Engineer: The target is FAD assembly factor SdhE: MTEPAETRLKRLRMRSMRRGIKEMDILLMRFSEARLATLTPAELDLYEVLLEENDQDLYQWVTGQTDPPEHLAPLIAQVRAVSTG

The starting antibody Fv is: VH: EVKLEESGGGLVQPGGSMKLSCVASGFTSKILIQNWVRQSPEKGLDWVAEIFSLVGSAVTHYAESVKGRFTISRDDSKNSVYLQMNNLRPEDTGIYYCTPWNNNYLYWGQGTLVTVSA VL: DVVMTQTPLSLPVSLGDQASISCRSSQSLLGSYSSTLLHWFLQKPGQSPKLLIYKISNRASGVPERFSGSGSGTDFTLKISRVEAEDLGVYFCSQNDGYTMTFGGGTKLEIK

Structure prediction before any mutation:
């Protein structure tokens, strides 16, 4: 009865901590631990889109070296905020 | 071209203090993960400390052998990382390398020698 | 802490021989991160260590094809298919679990 939502969260947690570079493992693991269970379904849909991006782009967006795509900007700001406290 | 310059090593007596510095240049992306690794003939390569930081906050980790005595810090405006070493012991003797982690590569400077001897 | 055990400590070879160096972890590296951060470094006399193989089997830029890495879980191997004089030095493995980094004790490759 809660299987689809809990299954989705488990899958997204695994994807958050299984990145191609250590920096993104840490950033997305922290975000998922802090926020994933509280995201709305629309935010979870957007997070899945974020997780499909390559790690070099994500790295540059989170560090502010380049601007994220407009549709990802609010979520990138949340990832950044969790890491800066 | 990546360039790392460690400094601050030298001779110090047991119980003394010393601060190491490392200036980094040539990286094309911001470095989130900075390390110190030391090397001695008796113990080989021995990880000392890590600092992970984005903007304004940092998470640090230390080897058990240095916890409470060493402090890693960074100053992003100077592209620098530091290792404050207090209550030094002879077993802290070694070559200390600044070793930033970037994109699955662990980079190594040339090292700075720390000798702790009576 | 994850303990990395390298064998042998010393590996004398003739030029042209195959060399094989083992690195064993005290616990499985499969459950850490999406990529197992098991690396190999070569330290030539008087130099800093240099990256040779990253993430088990990927050669760093400029590393000849005669170097290969393999393994999973707790057992990892570095092989040199035909040892050349410039391959002499001390080889180290390392692991990083996102919190600590630990190194093997080193294997000295030398010409007998």
């Amino acid at each position: 009865m809660t299987e689809p939502a809990e299954t989705r969260l488990k899958r997204l947690r695994m994807r958050s901590m299984r990145r191609g570079i250590k920096e993104m493992d840490i950033l997305l693991m922290r975000f998922s631990e802090a926020r994933l269970a509280t995201l709305t379904p629309a935010e979870l849909d957007l997070y899945e889109v974020l997780l499909e991006e390559n790690d070099q782009d994500l790295y540059q967006w989170v560090t502010g070296q380049t601007d994220p795509p407009e549709h990802l900007a609010p979520l990138i700001a949340q990832v950044r905020a969790v890491s800066t406290g | 071209e990546v360039k790392l310059e460690e400094s601050g090593g030298g001779l110090v007596q047991p119980g003394g203090s010393m601060k190491l510095s490392c200036v980094a240049s040539g990286f094309t992306s911001k470095i989130l993960i900075q390390n110190w690794v030391r090397q001695s003939p008796e113990k080989g390569l021995d990880w000392v400390a890590e600092i992970f930081s984005l903007v304004g906050s940092a998470v640090t980790h230390y080897a058990e052998s240095v916890k409470g005595r060493f402090t890693i810090s960074r100053d992003d405006s100077k592209n620098s990382v530091y290792l404050q070493m207090n209550n030094l012991r002879p077993e802290d003797t070694g070559i200390y390398y600044c070793t930033p982690w970037n994109n699955n590569y662990l980079y190594w400077g040339q090292g700075t020698l720390v000798t702790v001897s009576a | 802490d994850v303990v990395m055990t390298q064998t042998p400590l010393s590996l004398p070879v003739s030029l042209g021989d195959q060399a094989s160096i083992s690195c064993r972890s005290s616990q499985s590296l499969l459950g850490s991160y999406s990529s197992t951060l098991l690396h190999w470094f070569l330290q030539k006399p008087g130099q800093s260590p240099k990256l040779l193989i990253y993430k088990i089997s990927n050669r760093a830029s400029g590393v000849p094809e005669r170097f290969s890495g393999s393994g999973s879980g707790t057992d990892f191997t570095l092989k040199i298919s035909r040892v050349e004089a410039e391959d002499l030095g001390v080889y180290f493995c390392s692991q990083n679990d996102g919190y600590t980094m630990t190194f093997g004790g080193g294997t000295k490759l030398e010409i007998k």

Analyst: All the structures and binding outcomes here are computed predictions rather than measurements.

Engineer: Numbering sequentially along the heavy chain (HC) and light chain (LC), what does LC G31→L in CDR-L1 do?

Analyst: It is predicted to weaken binding. The glycine has no consistent contact with the target, and the leucine candidate cannot be placed reliably, so contacts don't explain the loss.

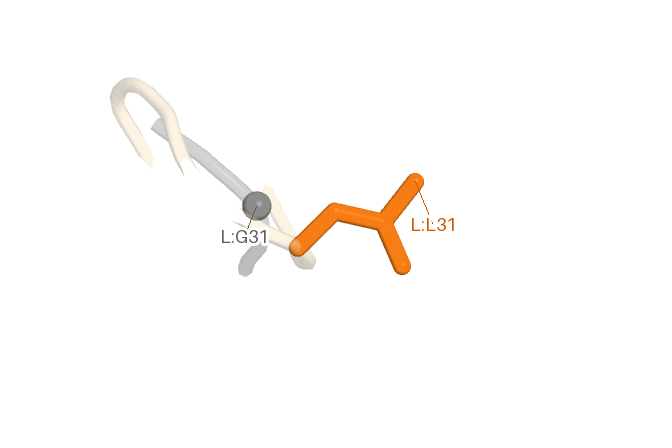
LC G31→L overlaid on the earlier pose, with old side chains gray, new ones orange and target residues blue, though none is near enough to appear here. Here and below, any dashes link polar atoms that lie close in one sampled model; a bond that most other predictions lack is treated as absent in the text.

Engineer: What about HC I33→V in CDR-H1 together with HC F52→V in CDR-H2?

Analyst: That candidate ranks far worse than the start. HC I33 rests against target K22 and E23, while HC F52 covers target I26, L27 and R30. Two smaller side chains may leave this helical surface poorly covered, but there is no trustworthy new pose, and their effects can't be separated.

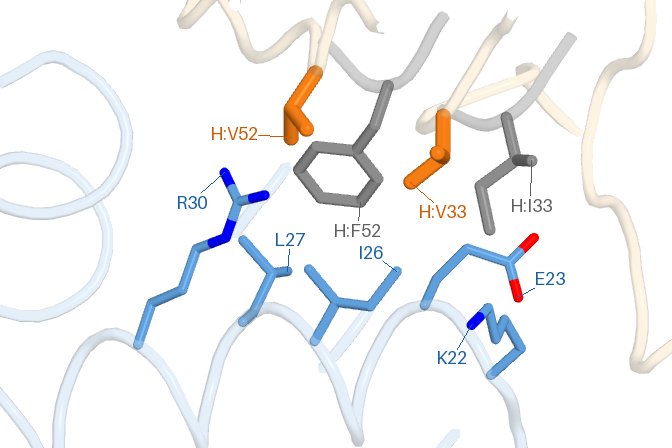
HC I33→V and HC F52→V with target K22, E23, I26, L27 and R30.

Engineer: And HC W101→E with HC N102→L, both in CDR-H3?

Analyst: The pair is a predicted gain, and both carry forward. The tryptophan lies against target K22; glutamate keeps that contact and adds a salt bridge. The asparagine only grazes target E23 and Y59, whereas leucine settles against Y59. Either charge pairing or nonpolar contact with the tyrosine could be responsible.

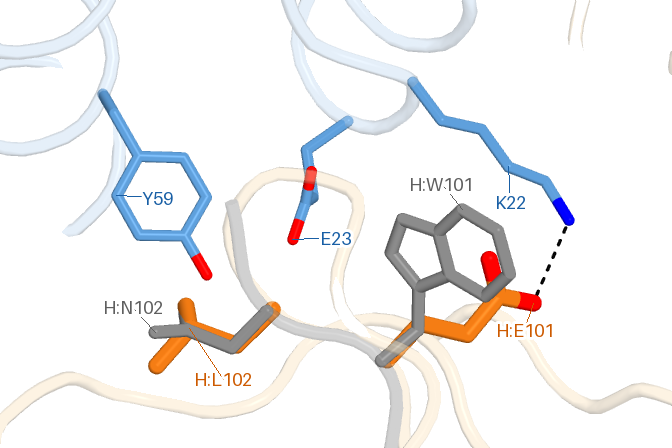
HC W101→E and HC N102→L with target K22, E23 and Y59.

Engineer: From there, how does HC I33→T fare?

Analyst: It is predicted to diminish binding sharply. Isoleucine fits against target K22, E23 and I26, while the smaller, more polar threonine hardly reaches the first two. HC N103 also loses its backbone hydrogen bond to target E23. Despite some new contacts elsewhere, the site appears to need isoleucine's nonpolar bulk.

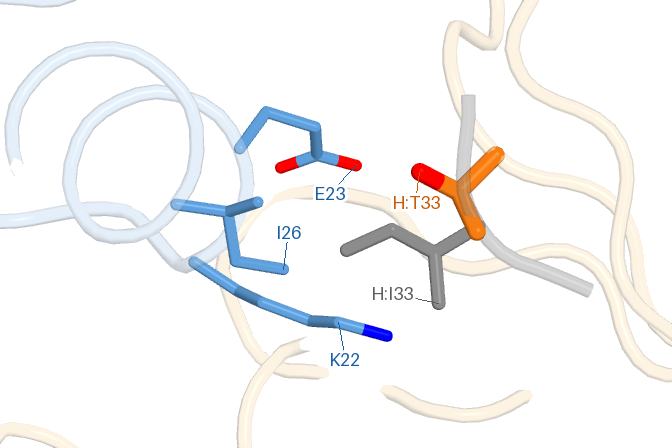
HC I33→T with target K22, E23 and I26.

Engineer: What happens with HC I31→M in CDR-H1 plus HC F52→H?

Analyst: A large predicted loss. HC I31 only brushes target Y59, while HC F52 lies across target I26, L27 and R30. Histidine's polar ring may suit that largely hydrophobic patch poorly, but no dependable pose emerges and neither substitution is isolated.

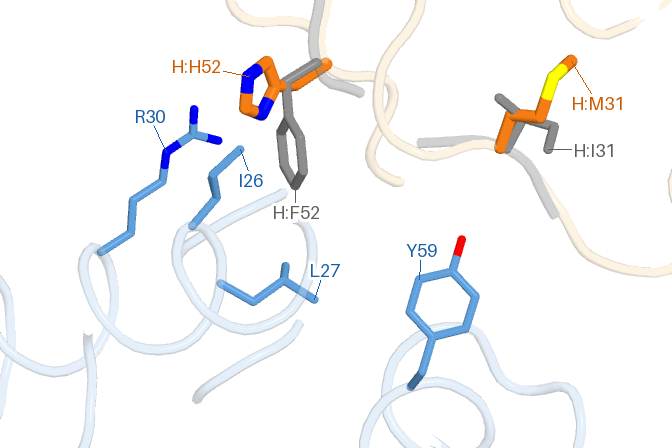
HC I31→M and HC F52→H overlaid on the earlier pose, with target I26, L27, R30 and Y59.

Engineer: Suppose HC L102→E is combined with LC G31→L.

Analyst: That ranks far worse than the best design so far. HC L102 loses its packing against target Y59, and the glutamate sits just within reach of target E23, where like charges may repel. LC position 31 makes no lasting contact either way, but its substitution ranks worse alone and may share the blame.

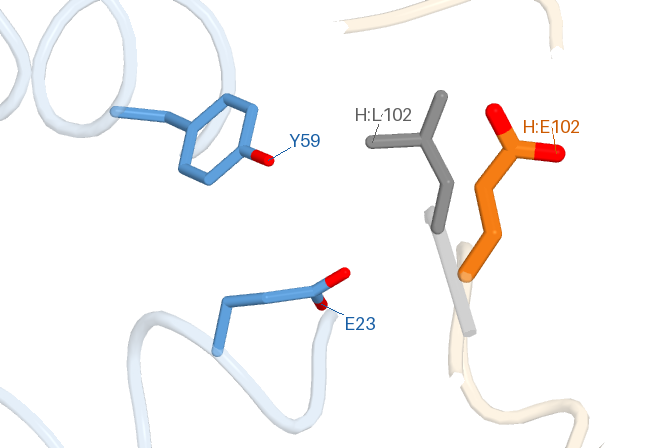
HC L102→E with target E23 and Y59.

Engineer: How about LC L37→Y in CDR-L1?

Analyst: It is predicted to strengthen binding and joins the best design so far. Leucine touches only target K22. Tyrosine lies against target I21, K22 and D25, hydrogen bonding to D25 and to the backbone of the other two. LC N96 also gains a hydrogen bond to target K22. A ring tipped with a hydroxyl seems well matched to this partly polar site.

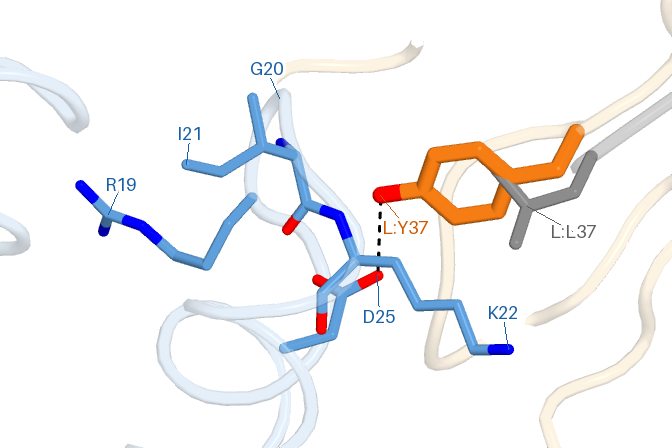
LC L37→Y with target R19, G20, I21, K22 and D25.

Engineer: And LC Y37→W at the same position?

Analyst: This candidate ranks worse, so tyrosine stays. Tryptophan still meets target I21 and K22 but gives up the hydrogen bonds and the D25 contact, and LC N96 loses its bond to target K22. The larger ring may disturb the fit around that lysine.

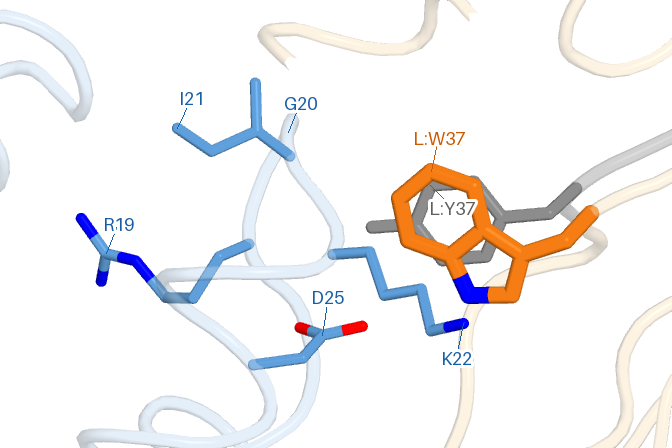
LC Y37→W with target R19, G20, I21, K22 and D25.

Engineer: What does HC E101→L do?

Analyst: It is predicted to weaken binding greatly. Leucine touches target K22 and E23 but cannot form glutamate's salt bridge to K22. HC I33 also loses contact with that lysine, and HC E50 switches its salt bridge from target K22 to R30. The loss may reflect this wider rearrangement more than the missing charge alone.

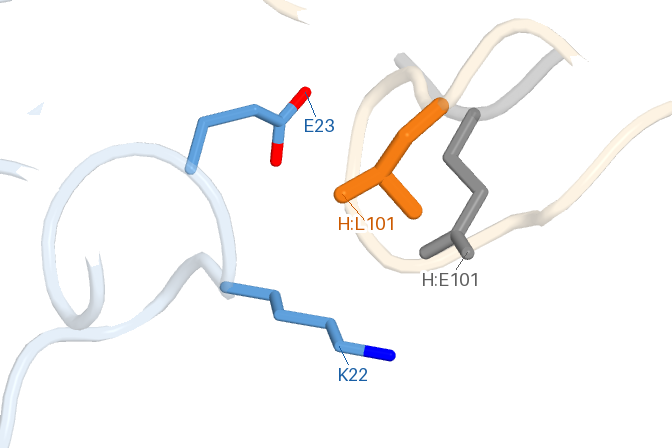
HC E101→L with target K22 and E23.

Engineer: What about LC S32→L with LC Y37→A, both in CDR-L1?

Analyst: Predicted binding is about unchanged, and neither is kept. LC position 32 trades faint contact with target M14 and R18 for faint contact with M17. Alanine loses all of the tyrosine's contacts, while HC F52 and HC V59 gain packing against target R30. That might compensate, but the contacts don't fully explain the tie. Tyrosine is evidently dispensable in this combination.

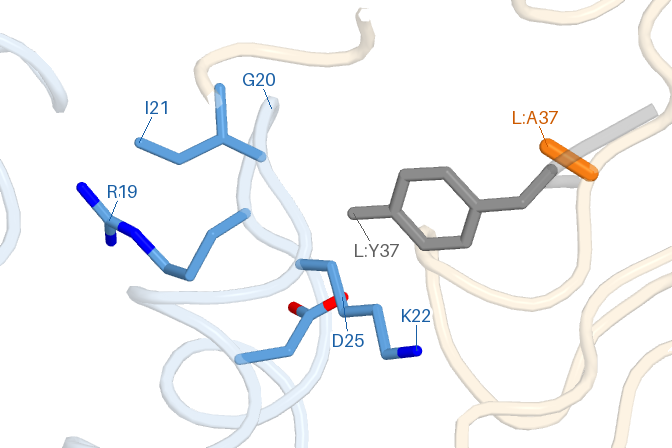
LC Y37→A with target R19, G20, I21, K22 and D25.

Engineer: How does HC V55→I in CDR-H2 do alongside LC Y33→Q in CDR-L1?

Analyst: It ranks about level with the best design so far, which stands. Isoleucine meets target T84 as valine does, and glutamine keeps the tyrosine's contact with target M17 while losing M14. The pair seems tolerated.

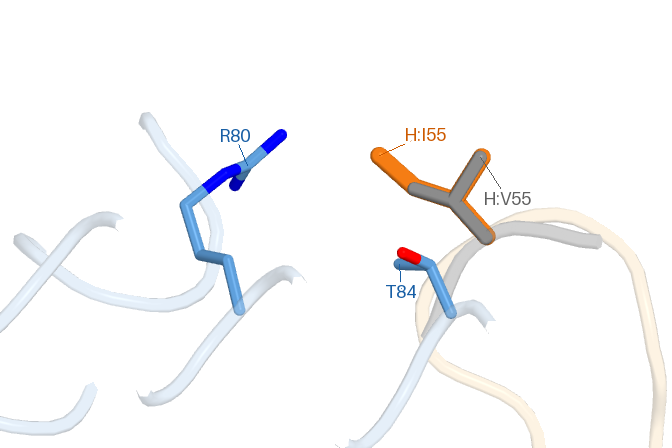
HC V55→I with target R80 and T84.

Engineer: And HC V55→N alone?

Analyst: There is no clear predicted gain or loss, so valine remains. Asparagine also rests against target T84, and nearby HC S57 gains a hydrogen bond to the backbone of target S83. The position appears to accept polar and nonpolar side chains.

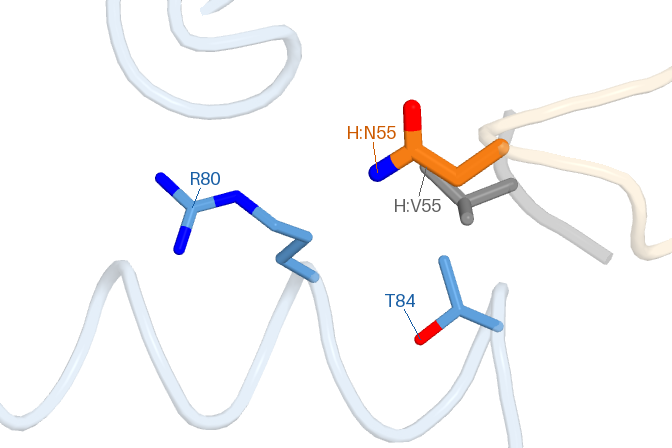
HC V55→N with target R80 and T84.

Engineer: What about its neighbor, HC L54→G?

Analyst: That is predicted to diminish binding. Leucine nestles among target T63, R80 and S83, and glycine, with no side chain, holds none of them. It probably leaves a gap and may also loosen the loop.

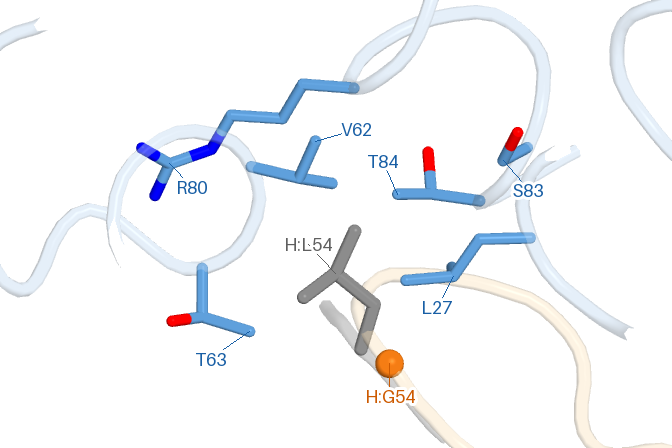
HC L54→G with target L27, V62, T63, R80, S83 and T84.

Engineer: How does HC K30→Y in CDR-H1 compare?

Analyst: It ranks about the same and isn't adopted. Both residues lean on target T63 and hydrogen bond to target Y59 through their own backbone, which may be why the side chain matters little.

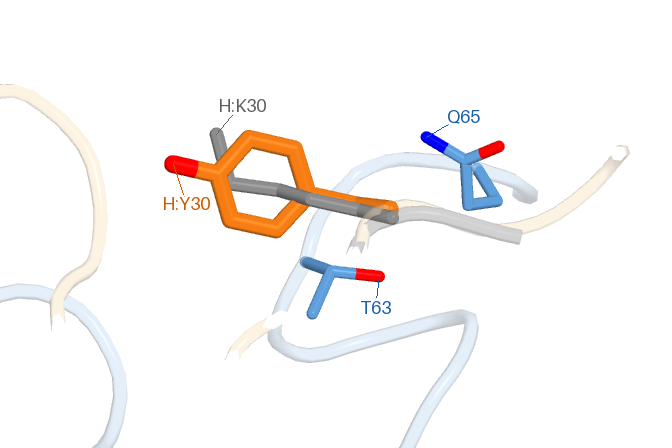
HC K30→Y with target T63 and Q65.

Engineer: What comes of LC G98→L in CDR-L3?

Analyst: It is predicted to boost binding and carries forward. Glycine has no stable contact, whereas leucine reaches target K22 and D25. Next door, LC Y99 gains contact with target M29. The added side chain plausibly fills unused space beside the lysine's hydrocarbon stem.

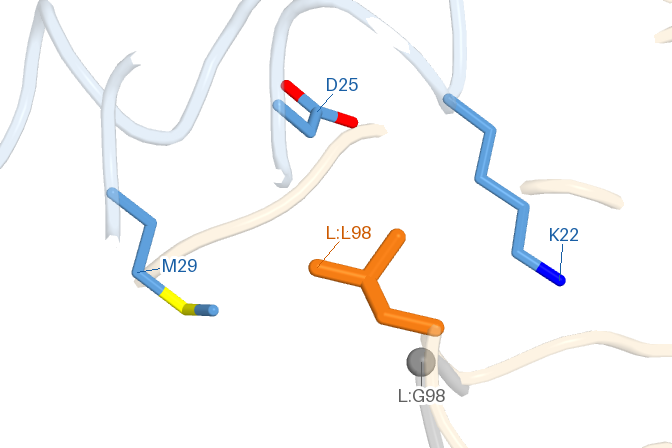
LC G98→L with target K22, D25 and M29.

Engineer: And LC S34→D in CDR-L1?

Analyst: Predicted binding holds about steady, so serine stays. It skims target M17, R18 and D25, while aspartate contacts R18 and forms a salt bridge with it. The cost of drawing water away from the charges may cancel the benefit.

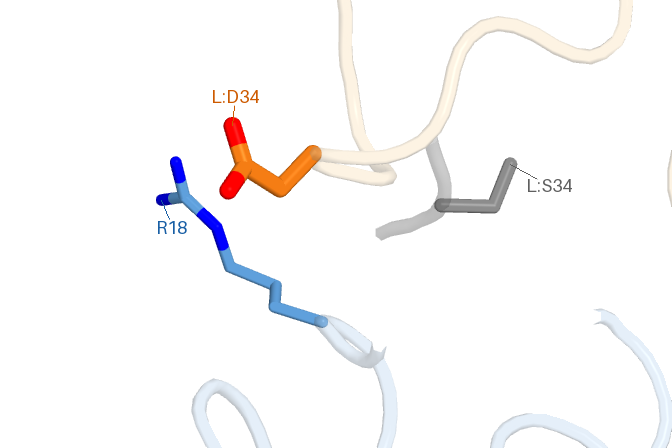
LC S34→D with target R18, the old binder overlaid on the new pose.

Engineer: What if HC E101→W restores the starting residue?

Analyst: The candidate ranks about the same, and glutamate is retained. Tryptophan loses the salt bridge but still lies against target K22, so the bridge looks inessential here. This hints that HC N102→L drives the earlier paired gain, though the light chain has since changed.

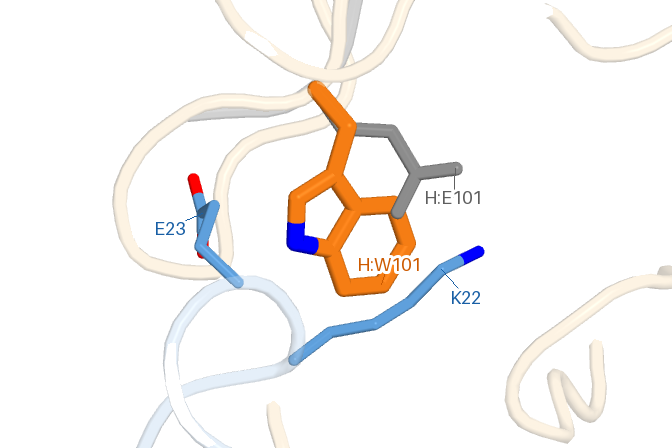
HC E101→W with target K22 and E23.

Engineer: Which design is best overall?

Analyst: The one carrying HC W101→E, HC N102→L, LC L37→Y and LC G98→L. It ranks far better than the start, and its interface is predicted with confidence. Its sequence is: VH: EVKLEESGGGLVQPGGSMKLSCVASGFTSKILIQNWVRQSPEKGLDWVAEIFSLVGSAVTHYAESVKGRFTISRDDSKNSVYLQMNNLRPEDTGIYYCTPELNNYLYWGQGTLVTVSA VL: DVVMTQTPLSLPVSLGDQASISCRSSQSLLGSYSSTYLHWFLQKPGQSPKLLIYKISNRASGVPERFSGSGSGTDFTLKISRVEAEDLGVYFCSQNDLYTMTFGGGTKLEIK

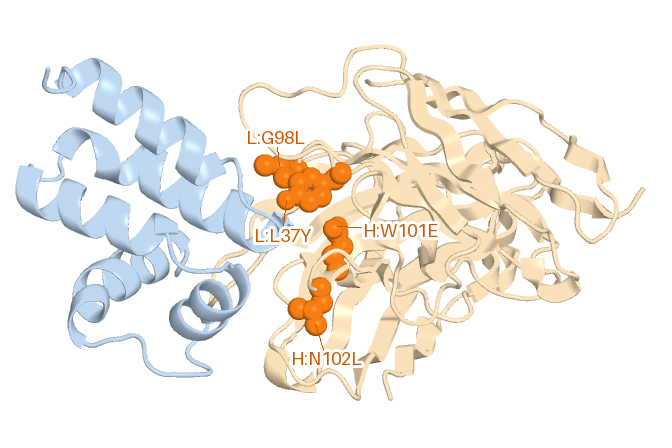
The final complex, with the target pale blue, the binder pale orange and side chains that differ from the start as orange spheres.

Engineer: So what does this target want from a binder?

Analyst: The predictions favor surrounding target K22, with a salt bridge from HC E50, a hydrogen bond from LC N96, leucine at LC 98, and glutamate or tryptophan at HC 101. At LC 37, tyrosine ranks above leucine and tryptophan, although alanine ties it when paired with LC S32→L.

They also favor substantial hydrophobic side chains on the target's helices: HC I33 and HC F52 around target I26, HC L102 against target Y59, and HC L54 between target T63 and R80. HC 30 and HC 55 are more forgiving, and an extra salt bridge to target R18 brings no clear predicted benefit.

The changes to avoid are smaller or more polar residues at those hydrophobic positions, including an acid at HC 102 near target E23, though the evidence at HC 52 and HC 102 comes only from paired substitutions. Bulk alone is no recipe either, since leucine at HC 101 or LC 31 is predicted to weaken binding.